# Shaping a minibinder against a bacterial HEPN domain protein

A phenylalanine sits on a helix of this bacterial HEPN domain-containing protein, among aliphatic and charged neighbours. What should a 91-residue minibinder place against such a surface?

Target sequence: MNGQIRRARFFMKPLKRGECFMKWREEALRLLKKAAQDEFVIDKLIDDPTAPDEVLGFHAQQAAEKILKAVLANAGIAYPITHRLAELIDLINDSGLDFPDDLDDIRFLTPFAVEFRYDILPEEQESPIDRKTVRELLIRVRKWAEERIKP

Starting binder: MSEEDFENGSGGIGEIAASILEAHKEELLKIFKIIFKLMDKLDEADDDEDATEEDVKELFEEAKEEIEPLLENFNDDQKAYVEMTMDNAKD

Computed backbone of the complex, before any changes:
Amino acid sequence: MNGQIRRARFFMKPLKRGECFMKWREEALRLLKKAAQDEFVIDKLIDDPTAPDEVLGFHAQQAAEKILKAVLANAGIAYPITHRLAELIDLINDSGLDFPDDLDDIRFLTPFAVEFRYDILPEEQESPIDRKTVRELLIRVRKWAEERIKP
Amino acid sequence: MSEEDFENGSGGIGEIAASILEAHKEELLKIFKIIFKLMDKLDEADDDEDATEEDVKELFEEAKEEIEPLLENFNDDQKAYVEMTMDNAKD
């Protein structure tokens, strides 16, 4: 494993190596609180069939990103400022934090965001996500993260 | 709307999002496309050894300029929701 951090300084708060462990925990808790805002939007809209999957998928991707970053921050692991969930999951595993295999599908929220920007494939004209499956997966990811970031 | 209102769910960020979908659905979808493209450009800038903080700030300014006309009929709470969504791209 290459332990190098990608060039990722623009929006990550500058925590130097060896800073107080409590500052890393406070950053993790801040990220979990911001992810909760996305989760509130999802919970409000998920049973509304007129709510676009794009809005739900956006907030799900944002919540997952912040939750994964919170786990990394709590462990004192510097992470890139990336919106790519697969990169964050890979870093979690490379750091020995063992992201659960049965939650790995959360990584596919990032490809959804790319396809939304650039049009959908011709044979995938249906809904791009199963919103209830995504919601349950996100709840399990948060639960896993909270067990790592316990007070 | 204060940061505390967003965090506590009271007054409810979900209710604000629902209100935008009721009144401004097409505008919100366009706004999210702009935000997704901003996130992609930020990932590209993070990969680019020559990118500067000024380049990143310009990406945000460009997105804000594209979004501004879409907000013409949003109320203050709805505008705050959009701004919060933009600011989350900084994390």
């Amino acid at each position: 494993m290459n332990g190098q951090i990608r060039r990722a300084r623009f929006f990550m708060k500058p925590l130097k190596r060896g800073e107080c462990f409590m500052k890393w925990r406070e950053e993790a808790l801040r990220l979990l609180k911001k992810a909760a805002q996305d989760e509130f939007v999802i919970d409000k809209l998920i049973d509304d069939p007129t709510a676009p999957d794009e809005v739900l998928g956006f907030h799900a991707q944002q919540a997952a990103e912040k939750i994964l970053k919170a786990v990394l921050a709590n462990a004192g692991i510097a992470y890139p400022i990336t919106h790519r969930l697969a990169e964050l999951i890979d870093l979690i595993n490379d750091s020995g934090l063992d992201f659960p295999d049965d939650l790995d599908d959360i990584r596919f929220l990032t490809p959804f965001a790319v396809e939304f920007r650039y049009d959908i494939l011709p044979e995938e004209q249906e809904s791009p996500i199963d919103r209830k499956t995504v919601r349950e997966l996100l709840i399990r990811v948060r639960k896993w993260a909270e067990e790592r970031i316990k007070p | 709307m204060s940061e505390e209102d967003f965090e506590n769910g009271s007054g409810g960020i979900g209710e604000i999002a629902a209100s935008i979908l009721e009144a401004h659905k097409e505008e919100l979808l366009k706004i999210f496309k702009i935000i997704f493209k901003l996130m992609d450009k930020l990932d590209e800038a993070d990969d680019d050894e020559d990118a500067t903080e000024e380049d990143v700030k310009e990406l945000f300014e460009e997105a804000k300029e594209e979004i501004e006309p879409l907000l013409e009929n949003f109320n203050d709470d709805q505008k705050a929701y959009v701004e919060m969504t933009m600011d989350n791209a900084k994390d």

Every structure and outcome here is predicted by computation, not measured. Each variant is built on the incumbent, the best design so far, and compared with it. Mutations are always in the binder.

## Ala17 to Gly, Glu49 to Arg, Ala51 to Leu, Val56 to Gln

Problem: These binder residues touch target Val41, Arg7, Phe10 and Phe11, respectively. What does replacing them do?

Solution: The variant ranks about level, so the incumbent stays. The pose shifts, the old contacts fade, and Gln56 finds target Ile81, which may compensate.

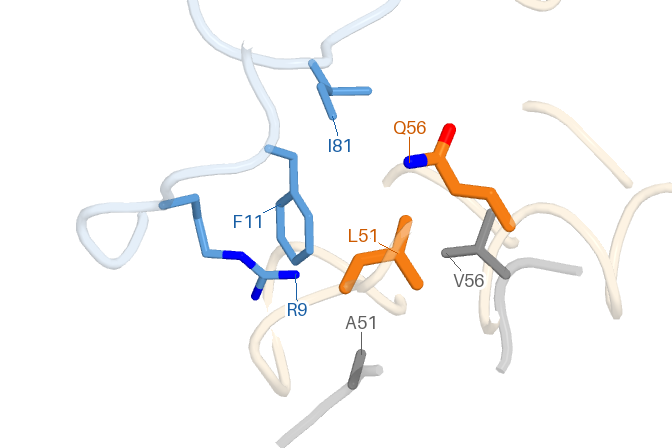
Ala51 to Leu and Val56 to Gln near target Arg9, Phe11 and Ile81, with the old binder laid onto the new pose (old side chains gray, new orange, target blue). These views use one predicted model apiece and draw its polar contacts as dashes; the text goes by what most predictions agree on, which may be fewer bonds.

## Gly9 to Glu, Ile13 to Ala, Leu28 to Met, Lys33 to Ile

Problem: Binder Ile13 lies against target Gln37, Phe40 and Val41, while the other three only graze the target. Does its size matter?

Solution: This variant underperforms in silico. Met28 meets target Val55, but Ala13 hardly reaches its patch and the pose moves. Lost hydrophobic packing is a plausible cause.

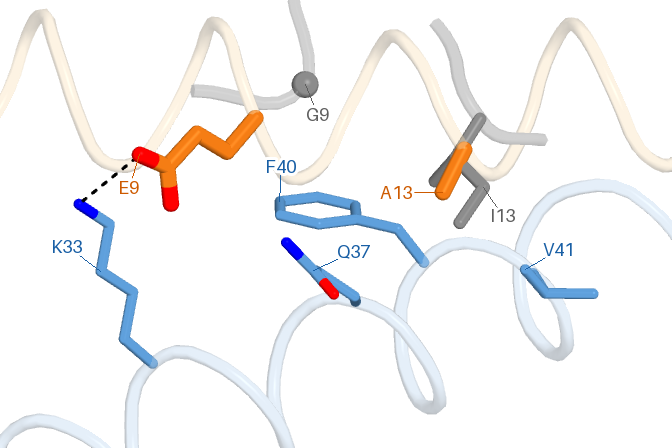
Ile13 to Ala and Gly9 to Glu, with target Gln37, Phe40 and Val41.

## Gly9 to Glu, Leu29 to Val

Problem: Binder Gly9 brushes target Phe40, and Leu29 rests on target Pro52 and Glu54. How does this pair fare?

Solution: The ranking holds, as does the incumbent. Val29 keeps both partners and Glu9 has no lasting one, suggesting that the previous loss came from the other mutations.

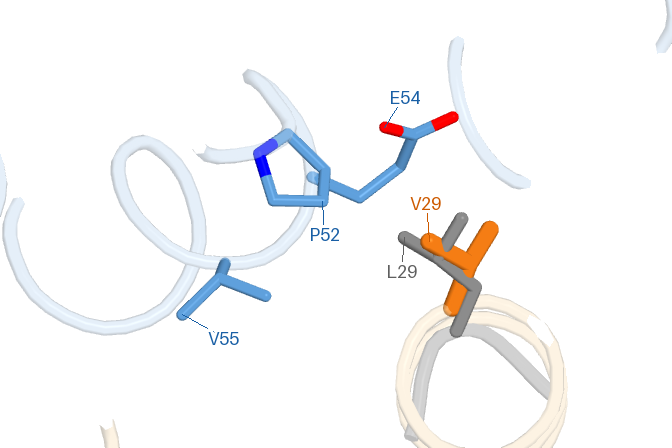
Leu29 to Val beside target Pro52, Glu54 and Val55.

## Lys33 to Arg, Glu53 to Met

Problem: Binder Lys33 skims target Phe116 and Arg117, and Glu53 leans on target Phe10. What changes?

Solution: Little does, and the incumbent remains. Arg33 finds no stable partner, while Met53 preserves the Phe10 contact, which apparently needs no charge.

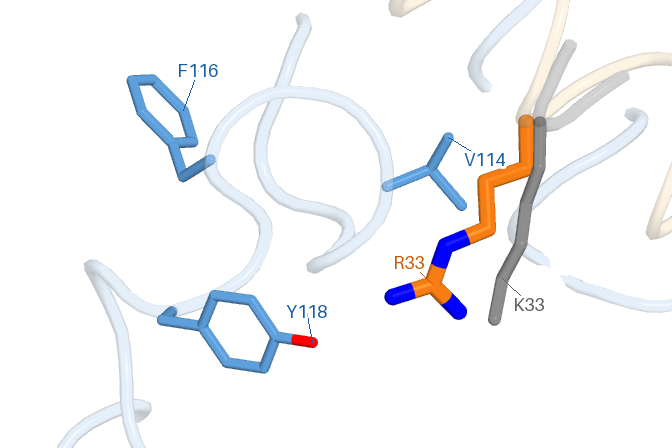
Lys33 to Arg near target Val114, Phe116 and Tyr118.

## Asn8 to Asp, Leu21 to Phe, Asp48 to Glu, Glu53 to Asp

Problem: Binder Leu21 nestles against target Leu45, Ala51 and Pro52. Asp48's backbone hydrogen-bonds to target Arg7, Glu53 touches target Phe10, and Asn8 is free. How do these mutations rank?

Solution: They rank far worse. Phe21 adds target Val55, but positions 48 and 53 disengage, and binder Lys25 loses its hydrogen bond to target Thr50. The larger ring may displace its neighbours, though no mutation is isolated.

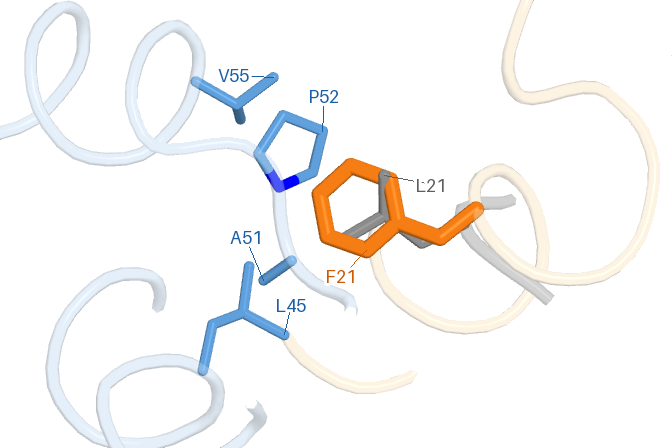
Leu21 to Phe among target Leu45, Ala51, Pro52 and Val55.

## Ala17 to Tyr, Lys25 to Leu, Leu42 to Gln, Met84 to Ser

Problem: Binder Ala17 touches target Val41, Leu42 touches target Phe11, and Met84 grazes target Gln37. Lys25 rests on target Pro52 and hydrogen-bonds to the Thr50 backbone. What follows?

Solution: The incumbent outperforms this variant in silico. Tyr17 reaches target Leu45 and Val55, and Gln42 hydrogen-bonds to target His83. However, leucine cannot supply Lys25's side-chain hydrogen bond, which may contribute to the loss.

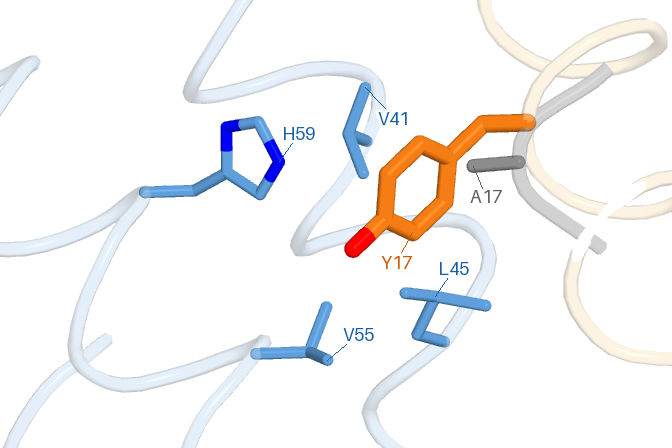
Ala17 to Tyr with target Val41, Leu45, Val55 and His59.

## Asp43 to Asn, Lys90 to Met

Problem: Binder Asp43 forms a salt bridge with target Arg84 and hydrogen-bonds to the His83 backbone. Lys90 brushes target Ile81. Are the charges needed?

Solution: The two designs tie, leaving the incumbent in place. Asn43 keeps the hydrogen bond and Met90 meets target Gln4, so the salt bridge looks dispensable in this pairing.

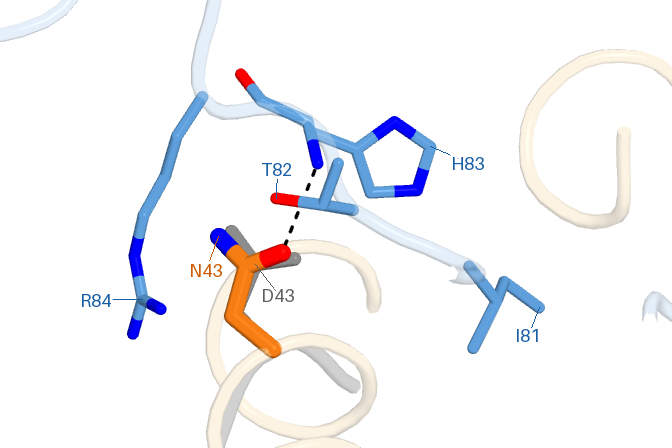
Asp43 to Asn beside target Thr82, His83 and Arg84.

## Thr85 to Lys, Asn88 to Asp

Problem: On helix 4, binder Thr85 touches target Phe58, while Asn88 hydrogen-bonds to target Lys34 and lies against Lys66. What do two new charges do?

Solution: The variant ranks better and becomes the incumbent. Lys85 pairs with target Asp38 and lies along Phe58 and His59, while Asp88 bridges target Lys34 and Lys66. Each also nears a like charge, but the attractions probably dominate.

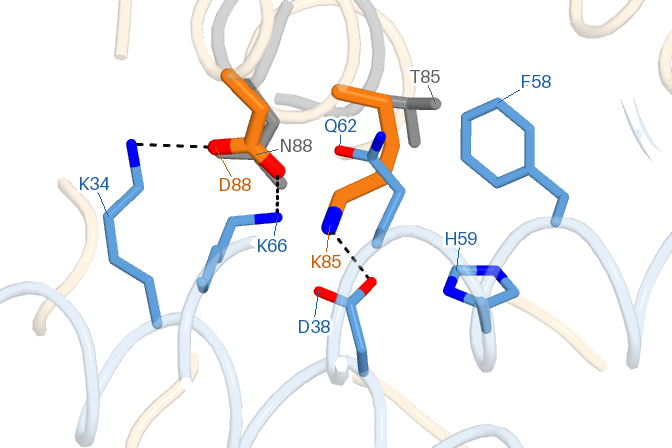
Thr85 to Lys and Asn88 to Asp with target Lys34, Asp38, Phe58 and Lys66.

## Ile13 to Lys, Lys33 to Glu, Ala51 to Phe, Tyr81 to Ile

Problem: Binder Ile13 touches target Val41, and Lys33 now pairs with target Asp119. Tyr81 and the Ala51 backbone hydrogen-bond to target His59 and Arg9, respectively. What happens?

Solution: The variant ranks far worse, and its placement is too uncertain to read contacts from. A charge against Val41, an acid facing Asp119 and the missing tyrosine hydroxyl are all possible causes.

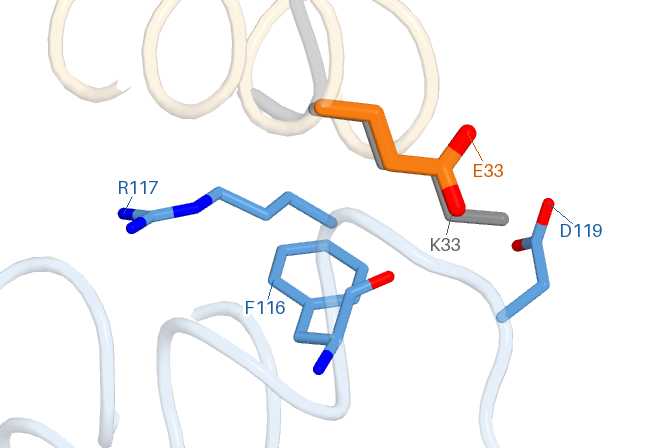
Lys33 to Glu, laid onto the earlier design's pose, near target Phe116, Arg117 and Asp119.

## Ile13 to Val, Asp40 to Glu, Ala45 to Gly, Glu49 to Phe

Problem: Binder Ile13 touches target Val41, and Asp40 engages target Arg117 and Tyr118. Ala45's backbone hydrogen-bonds to target Arg9, which Glu49 grazes. How does the ranking respond?

Solution: It hardly moves, and the incumbent stays. In a shifted pose, Val13 covers target Gln37, Phe40 and Val41 while the other three disengage. A branched hydrophobe seems sufficient at position 13.

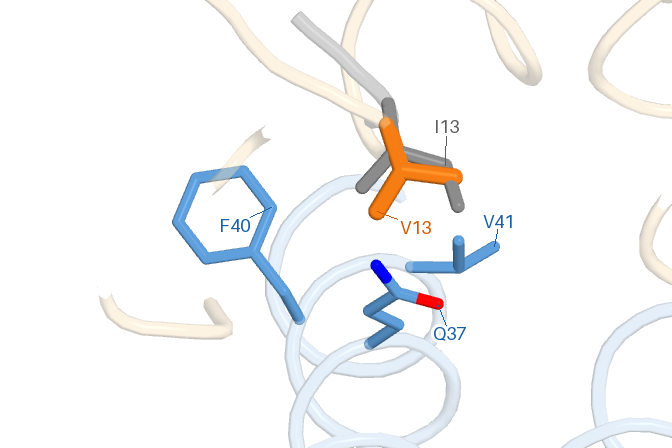
Ile13 to Val against target Gln37, Phe40 and Val41.

## Phe6 to Leu, Leu29 to Lys, Glu49 to Asn, Asp88 to Asn

Problem: Binder Phe6's backbone hydrogen-bonds to target Gln37, Leu29 touches target Pro52 and Phe116, and Glu49 skims target Arg9. Asp88 bridges two target lysines. Can an amide stand in?

Solution: This combination underperforms in silico. Asn88 offers hydrogen bonds in place of salt bridges, Lys29 loses Phe116, and Leu6 lets go. Weaker charge pairing likely explains part of the drop.

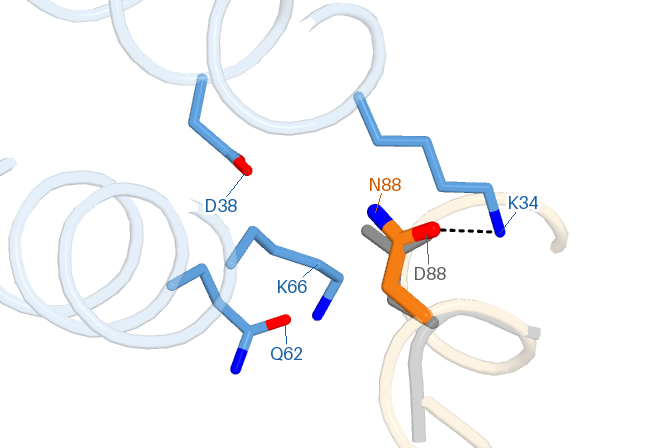
Asp88 to Asn with target Lys34, Asp38 and Lys66.

## Glu3 to Ala, Ala17 to Met, Ala51 to Tyr, Tyr81 to Lys

Problem: Binder Tyr81 both touches and hydrogen-bonds to target His59. Ala17 meets target Val41, Ala51's backbone holds target Arg9, and Glu3 is free. Where does this variant land?

Solution: It ranks far worse. Met17 reaches His59, but Lys81 only grazes it and Tyr51 disengages. Both variants that replace Tyr81 fall sharply, yet both also put a ring at position 51, so the blame is uncertain.

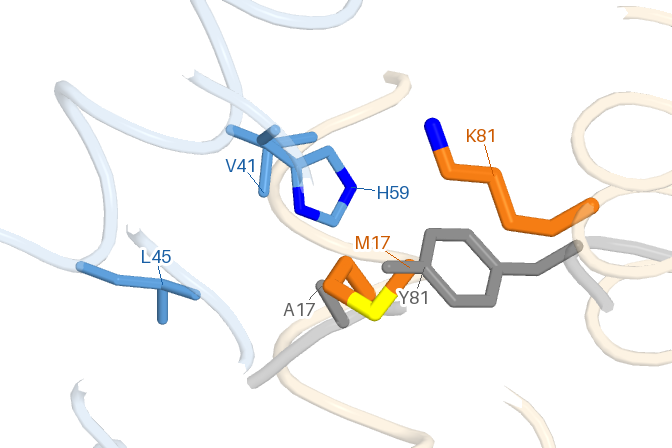
Ala17 to Met and Tyr81 to Lys near target Val41, Leu45 and His59.

## Leu21 to Gly, Leu29 to Glu, Phe36 to Asp, Phe60 to Leu

Problem: Binder Phe36 sits among target Phe58, Gln61, Ala113, Phe116 and Arg117. Leu21 covers target Leu45, Pro52 and Val55, Leu29 meets target Pro52 and Phe116, and Phe60 touches target Phe11. What do these replacements bring?

Solution: The variant underperforms in silico by a wide margin, and the pose shifts. Asp36 sits near the like-charged target Glu54, Gly21 and Leu60 lose their packing, and Glu29 keeps only Pro52. Stripping so much nonpolar contact is the likely cause.

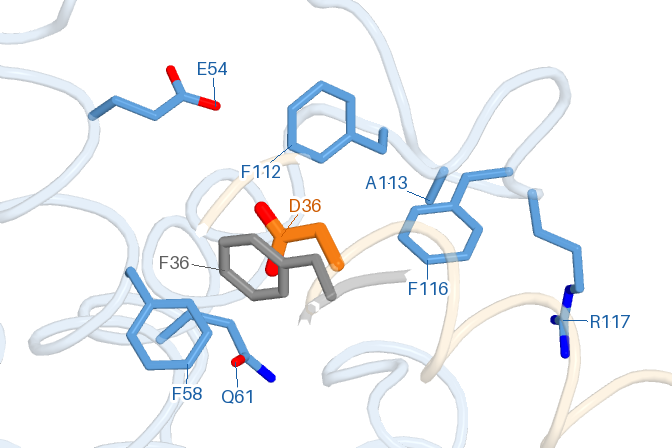
Phe36 to Asp with target Glu54, Phe58, Ala113 and Phe116.

## Phe6 to His, Asp46 to Ala

Problem: Binder Phe6's backbone holds target Gln37, while Asp46 pairs with target Arg6 and hydrogen-bonds to Arg9. How much do these links count?

Solution: The ranking is about unchanged, so the incumbent stands. His6 disengages and Ala46 settles on target Phe11, suggesting that those polar links are replaceable.

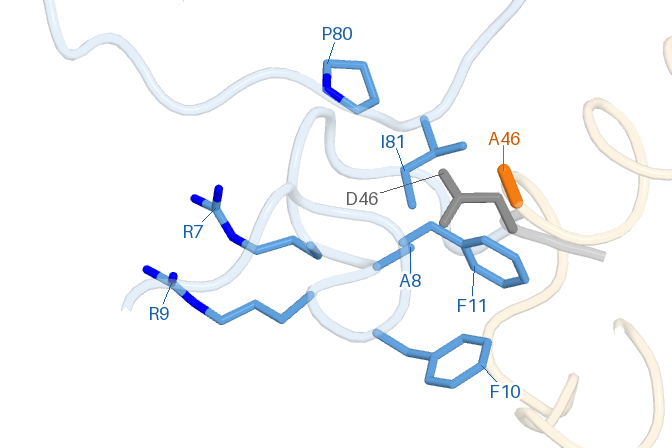
Asp46 to Ala near target Arg9, Phe10 and Phe11.

## Phe32 to His, Met39 to Gln, Asp46 to Tyr, Asp91 to Leu

Problem: Binder Phe32 touches target Val55, Phe58, His59 and Phe116, Met39 meets target His83, and Asp46 holds target Arg6 and Arg9. Asp91 pairs with target Arg30 and Lys34 but nears Glu27. What is the net effect?

Solution: The variant outperforms the incumbent in silico and replaces it. His32 retains Val55 and Phe58, Gln39 adds a hydrogen bond to target Gln62, and Tyr46 rests on target Ile81. Leu91 lies against target Leu31, Lys34 and Lys66. New packing and relief from Glu27 repulsion may help, but no mutation earns the credit alone.

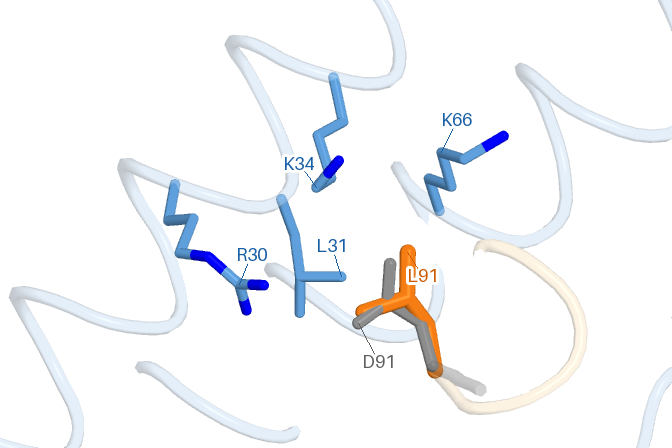
Asp91 to Leu among target Arg30, Leu31, Lys34 and Lys66.

## What this target wants

That last variant is the overall best. It also carries Lys85 and Asp88, ranks far better than the start, and has a confidently predicted interface.

Final binder: MSEEDFENGSGGIGEIAASILEAHKEELLKIHKIIFKLQDKLDEAYDDEDATEEDVKELFEEAKEEIEPLLENFNDDQKAYVEMKMDDAKL

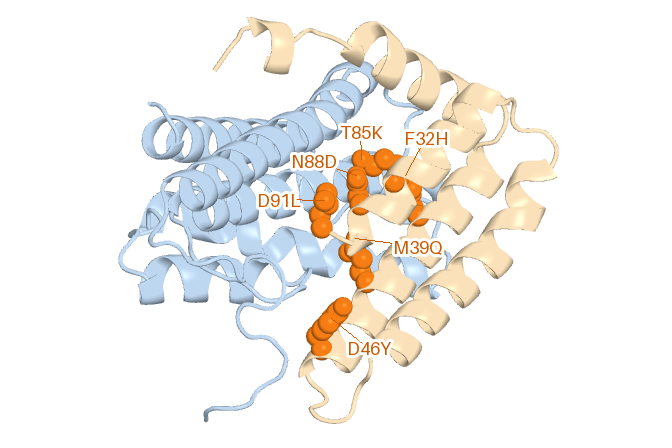
The final complex, target pale blue and binder pale orange, with side chains that differ from the start as orange spheres.

The predictions favor a nonpolar centre, with binder His32, Ile35 and Phe36 around target Phe58. Beside it, they favor a branched hydrophobe at binder position 13 against target Val41, and leucine at 21 against target Leu45 and Pro52.

Around this centre, they favor matched charges: binder Lys85 for target Asp38, and binder Asp88 for target Lys34 and Lys66, with Leu91 packed alongside. Binder Lys25, Gln39, Asp43 and Tyr81 supply hydrogen bonds to target Thr50, Gln62, His83 and His59, respectively.

Although the evidence comes from combined mutations, the predictions argue against alanine or lysine at binder position 13, glycine or phenylalanine at 21, an acid at 36, and removing Tyr81 or the charge on Asp88.